The target was an acyl carrier protein from Nocardia.

Target sequence: MRTLVLAQQGALVVDWLTARVADHLDRSARDIDPTLPLAELGLDSVSAVNICGEIEDEWDLDLDPTIVFEYPTILDLAVYITDQVADRLGLAA

Starting binder sequence: NRRRRIKAAIVLIKKIMARLYEIIEKFKNRIEDLKAELAEEPSSLDREEILYEIDMNERSIPLSYGYIGQFQDIVDALEALLA

Backbone model:
Amino acid sequence: MRTLVLAQQGALVVDWLTARVADHLDRSARDIDPTLPLAELGLDSVSAVNICGEIEDEWDLDLDPTIVFEYPTILDLAVYITDQVADRLGLAA
Amino acid sequence: NRRRRIKAAIVLIKKIMARLYEIIEKFKNRIEDLKAELAEEPSSLDREEILYEIDMNERSIPLSYGYIGQFQDIVDALEALLA
């Protein structure tokens, strides 16, 4: 049960992040490769920090604004966010 | 108060830049750990995963320096407003 819930949550986070990155880049979400570093996708420093704030608001988290630099791909970031959400909800062992 | 907000932004950006230098060190340390794992002659699949992660960490270092440069440009512009 917990593994399936976390996998579903992770997929939702990936889709949401992809849409937010696409919007900041003025590109279609379908054209965003979630395995590439955000910097290679063309995301600048200010937009990266702004995405951190959007994550906090959407997922009700309190995050260091530099986490987008530590987890530099959409996939890495989605894993981190999923773990943080699970922690707040008590789903993580 | 505009001047106070500009000074606060500079302090915040400098803290972000300092954290980015720490993150770069984390990438470097991870690369060294992964190279040590590679030297233990892992399975073919594990080797591919280790090499992929090494590549991603190596690429992340110059990209992080790029972000530091962008933040430094912002700091320079804000400091010029206070001059």

Every structure and binding effect described here was predicted by computation, not measured.

The first candidate, I16L, changed an isoleucine in the binder's first helix that rested against target Thr66. Owing to this substitution, the modelled complex weakened sharply, and the starting design was kept. The variant had no reliable pose. Since the two residues are isomers, the site may depend on isoleucine's particular branching.

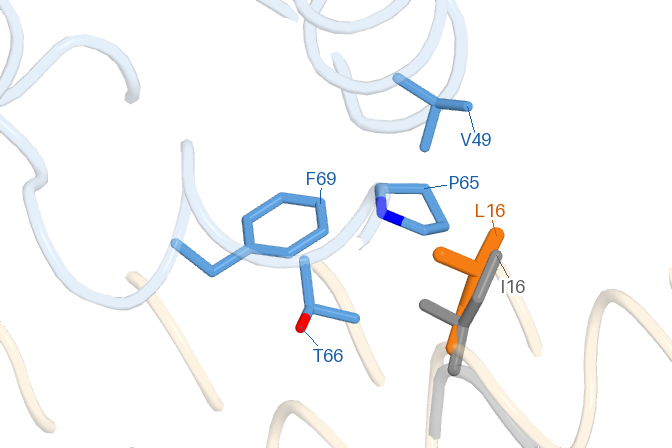
I16L overlaid on the earlier pose, with the old side chain gray, the new one orange, and target Val49, Pro65, Thr66 and Phe69 blue. Each close-up shows one of several predicted models, with close polar atoms joined by dashes; some don't hold up in repeat predictions, and the text doesn't count them.

Q70E altered a glutamine in the binder's second helix that lay against target Asp44 and Ser45, hydrogen bonding to the serine's backbone and side chain. Predicted affinity went up, making this the best design so far. Glutamate kept the same contacts. Target Ser45 begins a helix, where an exposed backbone NH and partial positive charge probably suited a carboxylate, despite the neighboring Asp44.

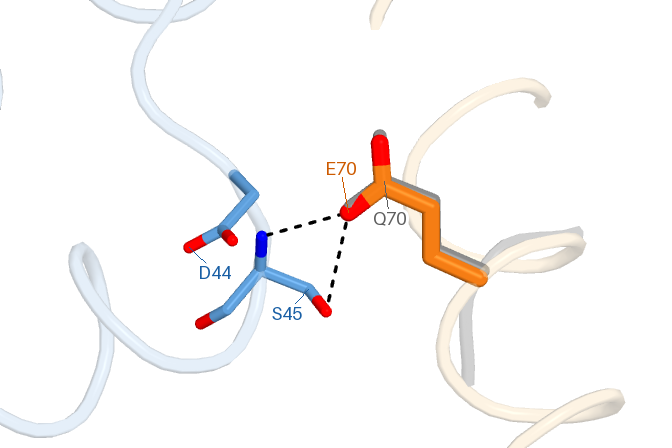
Q70E beside target Asp44 and Ser45.

With Q70E carried forward, R19S replaced a first-helix arginine that touched target Thr66 and formed a salt bridge with the target's own Glu70. Predicted binding was severely impaired, and the arginine stayed. The binder could not be placed with confidence, plausibly because serine has neither the reach nor the charge for that bridge.

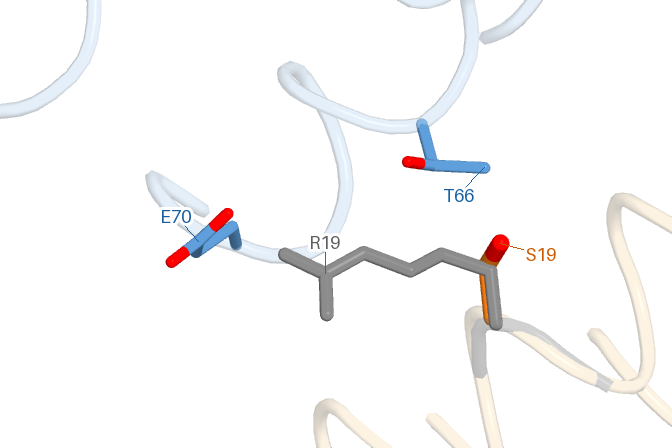
R19S overlaid on the earlier pose, near target Thr66 and Glu70.

S60D changed a serine in the binder's second helix that only grazed target Pro72. According to the structural model, it greatly decreased binding, and it was dropped. No dependable pose emerged. So faint a contact explained little, though an added negative charge may have been unwelcome against this acidic target.

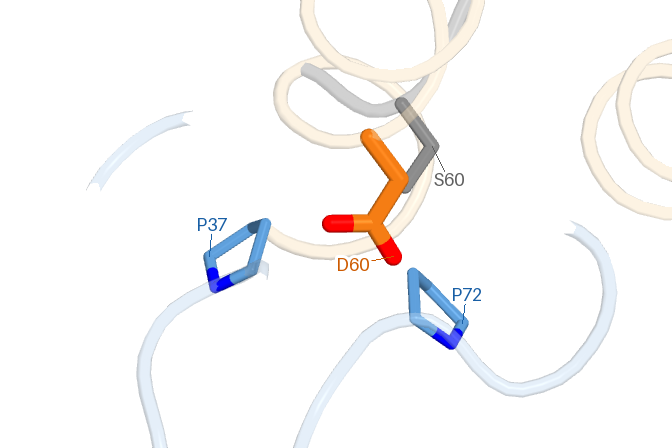
S60D overlaid on the earlier pose, near target Pro37 and Pro72.

Y67V replaced a second-helix tyrosine that nestled among target Ala39, Asp44, Ser45 and Phe69 and hydrogen bonded to the backbone of Ala39 and Leu43. With valine, the predicted complex became far weaker, so tyrosine was retained. The variant found no convincing position. A short aliphatic side chain presumably could neither fill the ring's space nor replace the hydroxyl's bonds.

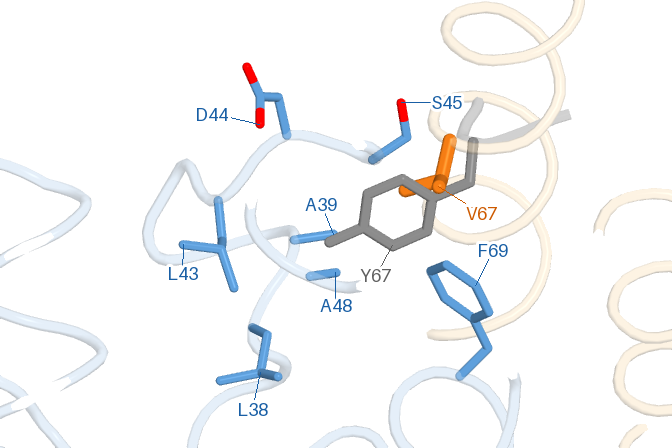
Y67V overlaid on the earlier pose, among target Ala39, Leu43, Asp44, Ser45 and Phe69.

E70Y exchanged the binder's Glu70, which contacted target Asp44 and hydrogen bonded to Ser45, for tyrosine. Computed affinity fell steeply, and glutamate stayed. The binding geometry became uncertain, perhaps because a bulky, neutral ring could not stand in for a carboxylate at the tip of the target helix.

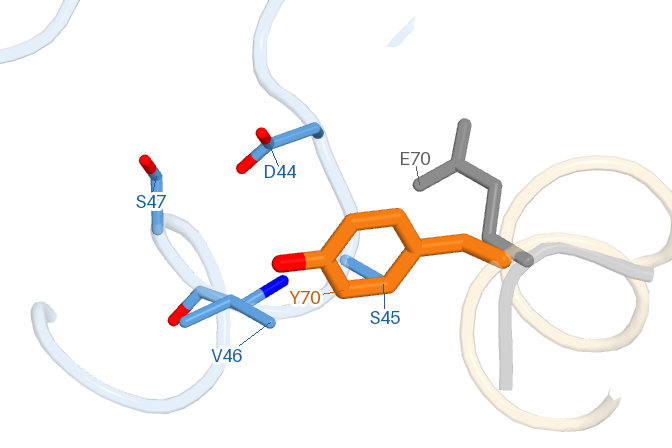
E70Y overlaid on the earlier pose, beside target Asp44, Ser45, Val46 and Ser47.

In the binder's first helix, F27I replaced a phenylalanine that just brushed target Phe69 and Glu70. Modelled binding was badly impaired, and the candidate was set aside. It had no trustworthy pose, which those marginal contacts did not explain. The ring may instead have helped hold the binder's own helices together.

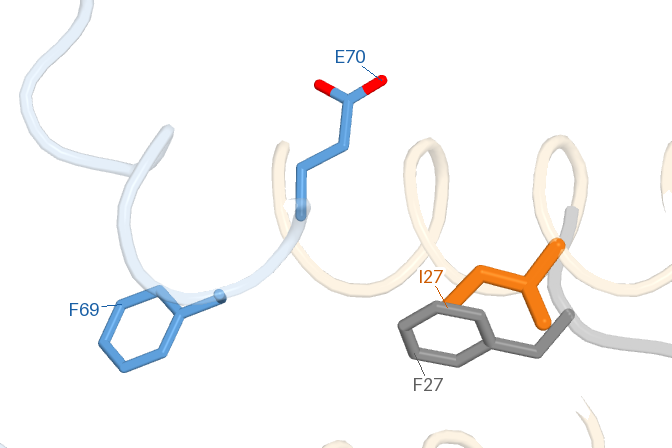
F27I with target Phe69 and Glu70.

Y52N changed a second-helix tyrosine in glancing contact with target Thr35. In the model, binding was essentially unaffected, and the substitution was not adopted. Binder Asn52 made no persistent contact with the target, while binder Met56 picked up target Thr73. The tyrosine therefore seemed peripheral to the interface.

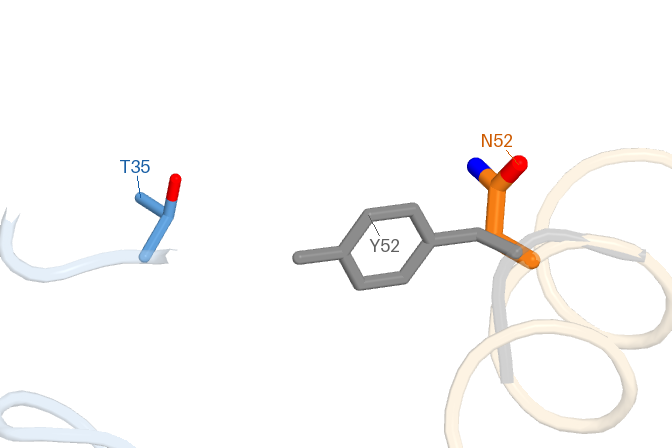
Y52N near target Thr35.

F71Q put glutamine in place of a second-helix phenylalanine seated against target Ser45, Val49 and Phe69. The computed complex weakened greatly as a result, and phenylalanine was kept. No well-defined arrangement remained. A polar amide was probably a poor cover for the hydrophobic patch formed by the target's Val49 and Phe69.

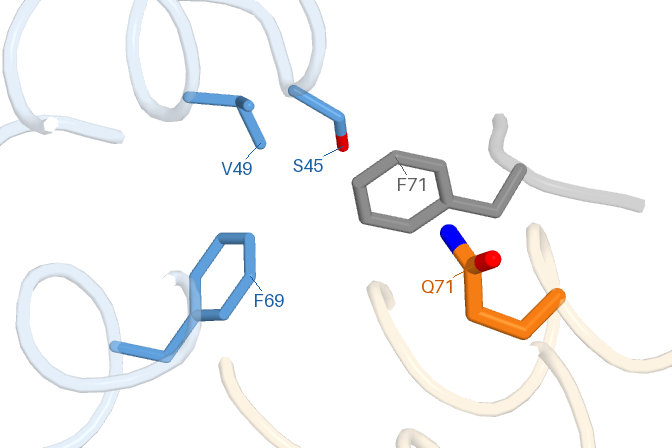
F71Q with target Ser45, Val49 and Phe69.

I23K introduced lysine where a first-helix isoleucine leaned on target Phe69 and Glu70. Predicted affinity dropped a long way, and the candidate was discarded. Its placement was unreliable. Although lysine might have paired with target Glu70, nonpolar packing against the neighboring ring apparently mattered more.

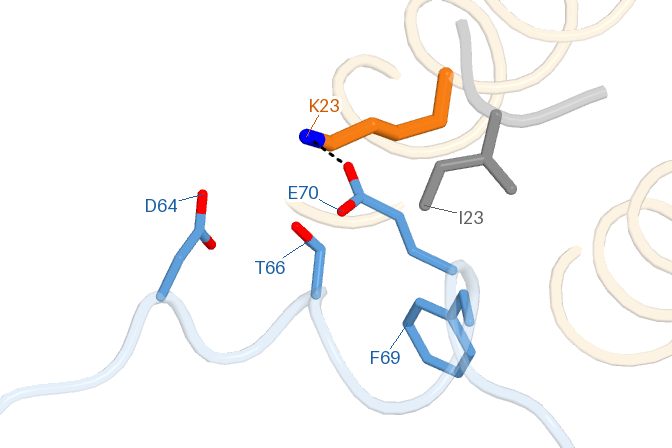
I23K with target Asp64, Thr66, Phe69 and Glu70.

L63P altered a leucine in the binder's second helix that lay across target Pro37, Ala39 and Glu40. Binding was predicted to be impaired, so leucine stayed. Proline held on to Ala39 alone. The lost packing probably contributed, as did the strain of a residue with no backbone NH inside a helix.

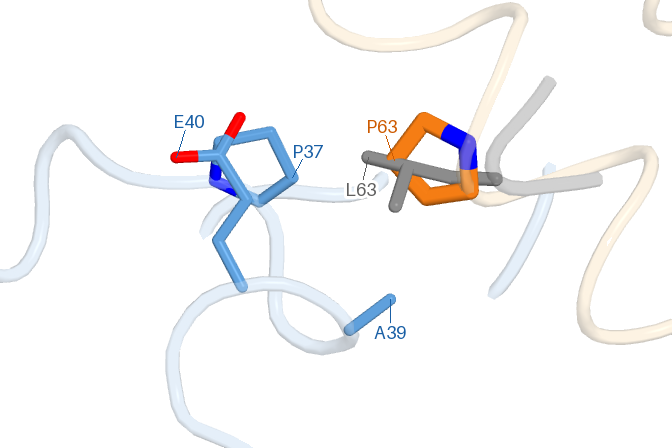
L63P with target Pro37, Ala39 and Glu40.

E70N put asparagine in place of the binder glutamate that touched target Asp44 and hydrogen bonded to Ser45. According to the model, it decreased binding drastically and was not kept. Asn70 scarcely reached target Ser45, and a new backbone hydrogen bond between binder Tyr67 and that serine did not compensate. Since glutamine, also a neutral amide, had made the same contacts as glutamate, the shorter reach likely mattered beyond the loss of charge.

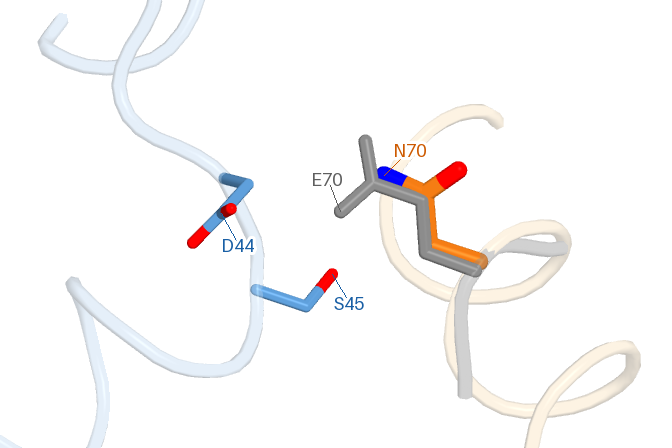
E70N beside target Asp44 and Ser45.

L63F placed an aromatic ring where binder Leu63 met target Pro37, Ala39 and Glu40. Owing to the exchange, the predicted complex weakened, and the best design so far was unchanged. Phenylalanine touched the same residues, so the contacts gave no explanation. Its larger, stiffer side chain may have fitted less comfortably.

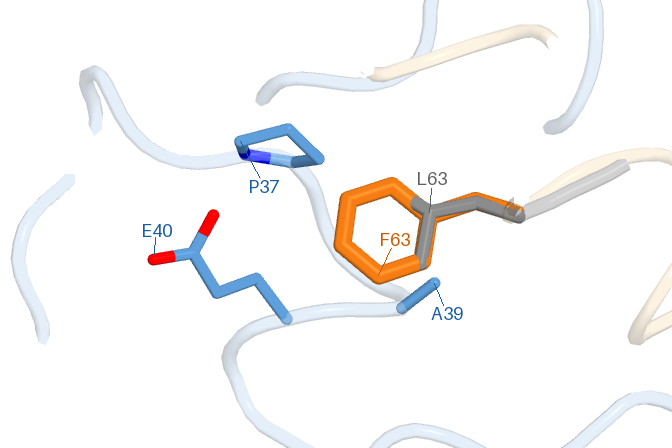
L63F with target Pro37, Ala39 and Glu40.

F71I substituted isoleucine for the binder phenylalanine covering target Ser45, Val49 and Phe69. Expected affinity went far down, and the ring was retained. Ile71 reached only Ser45, losing both hydrophobic partners. Together with F71Q, this suggested that the position needed phenylalanine's size and shape as well as its nonpolar character.

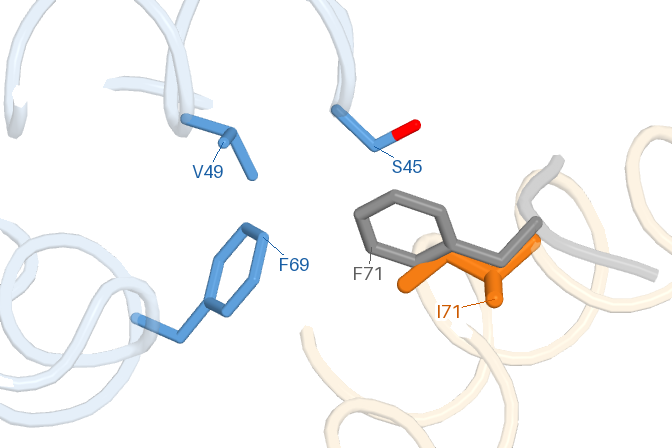
F71I with target Ser45, Val49 and Phe69.

L63R brought a positive charge to where binder Leu63 contacted target Pro37, Ala39 and Glu40. Computed binding was heavily impaired, and the candidate was dropped. There was no credible pose, and so no evidence of a salt bridge to Glu40. Arginine may simply have been too long for the space.

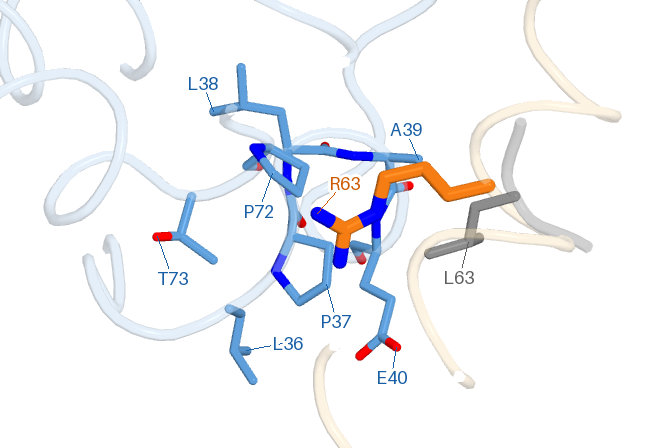
L63R overlaid on the earlier pose, among target Pro37, Ala39, Glu40, Pro72 and Thr73.

L63N swapped the same leucine, lying over target Pro37, Ala39 and Glu40, for a neutral amide. The structural model indicated increased binding, and this candidate, which also carried Q70E, became the best design so far. Asn63 gave up Pro37, stayed against Ala39 and formed a hydrogen bond to Glu40. Being close to leucine in shape, it probably offered the carboxylate a donor without crowding the site.

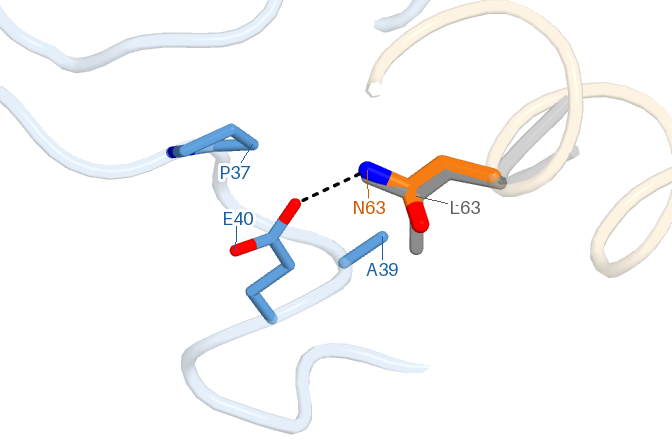
L63N with target Pro37, Ala39 and Glu40.

On that background, M56L replaced a second-helix methionine resting on target Pro37. The modelled complex held together about as well as before, and methionine was kept. Leu56 touched both Pro37 and Thr73 of the target. The added contact brought no clear gain, suggesting that either nonpolar side chain sufficed.

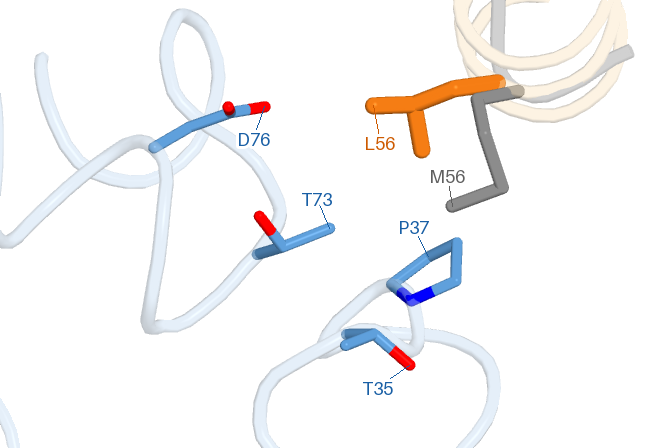
M56L with target Thr35, Pro37, Thr73 and Asp76.

N63D converted binder Asn63, which sat against target Ala39 and hydrogen bonded to Glu40, into an acid. Predicted affinity plunged, so asparagine remained. The variant could not be positioned reliably. Aspartate is nearly the same size, so the likely cause was the exchange of a hydrogen bond donor for a charge that repelled target Glu40.

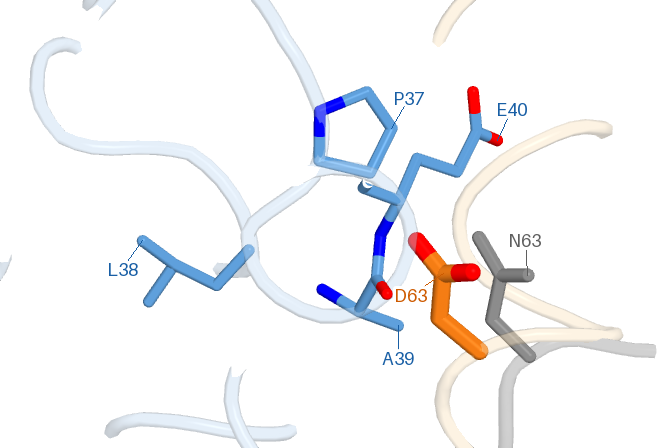
N63D overlaid on the earlier pose, near target Pro37, Leu38, Ala39 and Glu40.

The best design overall combined Q70E and L63N. It was predicted to bind far better than the starting design, with a confidently modelled interface.

Final binder sequence: NRRRRIKAAIVLIKKIMARLYEIIEKFKNRIEDLKAELAEEPSSLDREEILYEIDMNERSIPNSYGYIGEFQDIVDALEALLA

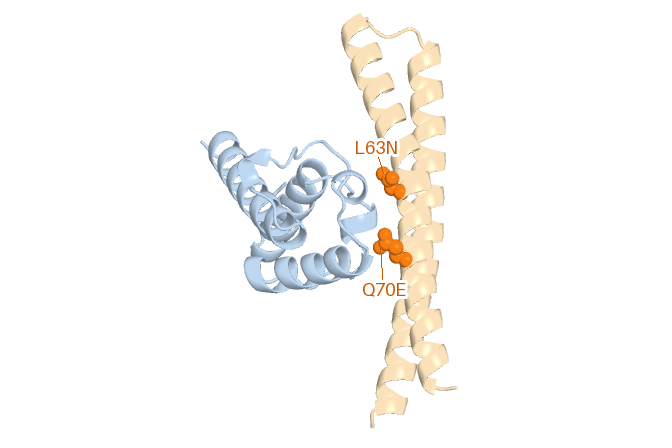
The whole final complex, with the target pale blue, the binder pale orange and the side chains changed by Q70E and L63N as orange spheres.

Taken together, the predictions favored a binder that covered the target's Phe69 and Val49 with closely fitting nonpolar side chains and placed polar partners around them. On the binder's first helix, that meant Ile16 against target Thr66, Leu20 and Ile23 against target Phe69, and Arg19 and Lys26 bridging to target Glu70, although Leu20 and Lys26 were never varied. On the second helix, it meant the aromatic ring of Phe71, and Tyr67 with its hydrogen bonds to the target backbone.

The favored polar residues were matched in both length and charge. Binder position 70 did best with glutamate, an acceptor long enough to reach target Ser45. Position 63 did best with asparagine, a compact, neutral donor for target Glu40, which also paired with the binder's untested Arg59. Binder positions 52 and 56 each tolerated the one substitution tried.

The predictions argued against shrinking the binder's aromatics at 67 and 71, removing the charge at 19, or adding one at 23. They also disfavored a short or bulky residue at 70, and proline, a large side chain or an acid at 63. Even a change of branching at Ile16, or the substitutions at the lightly contacting Phe27 and Ser60, proved costly in the model, so those binder residues were best left as they were.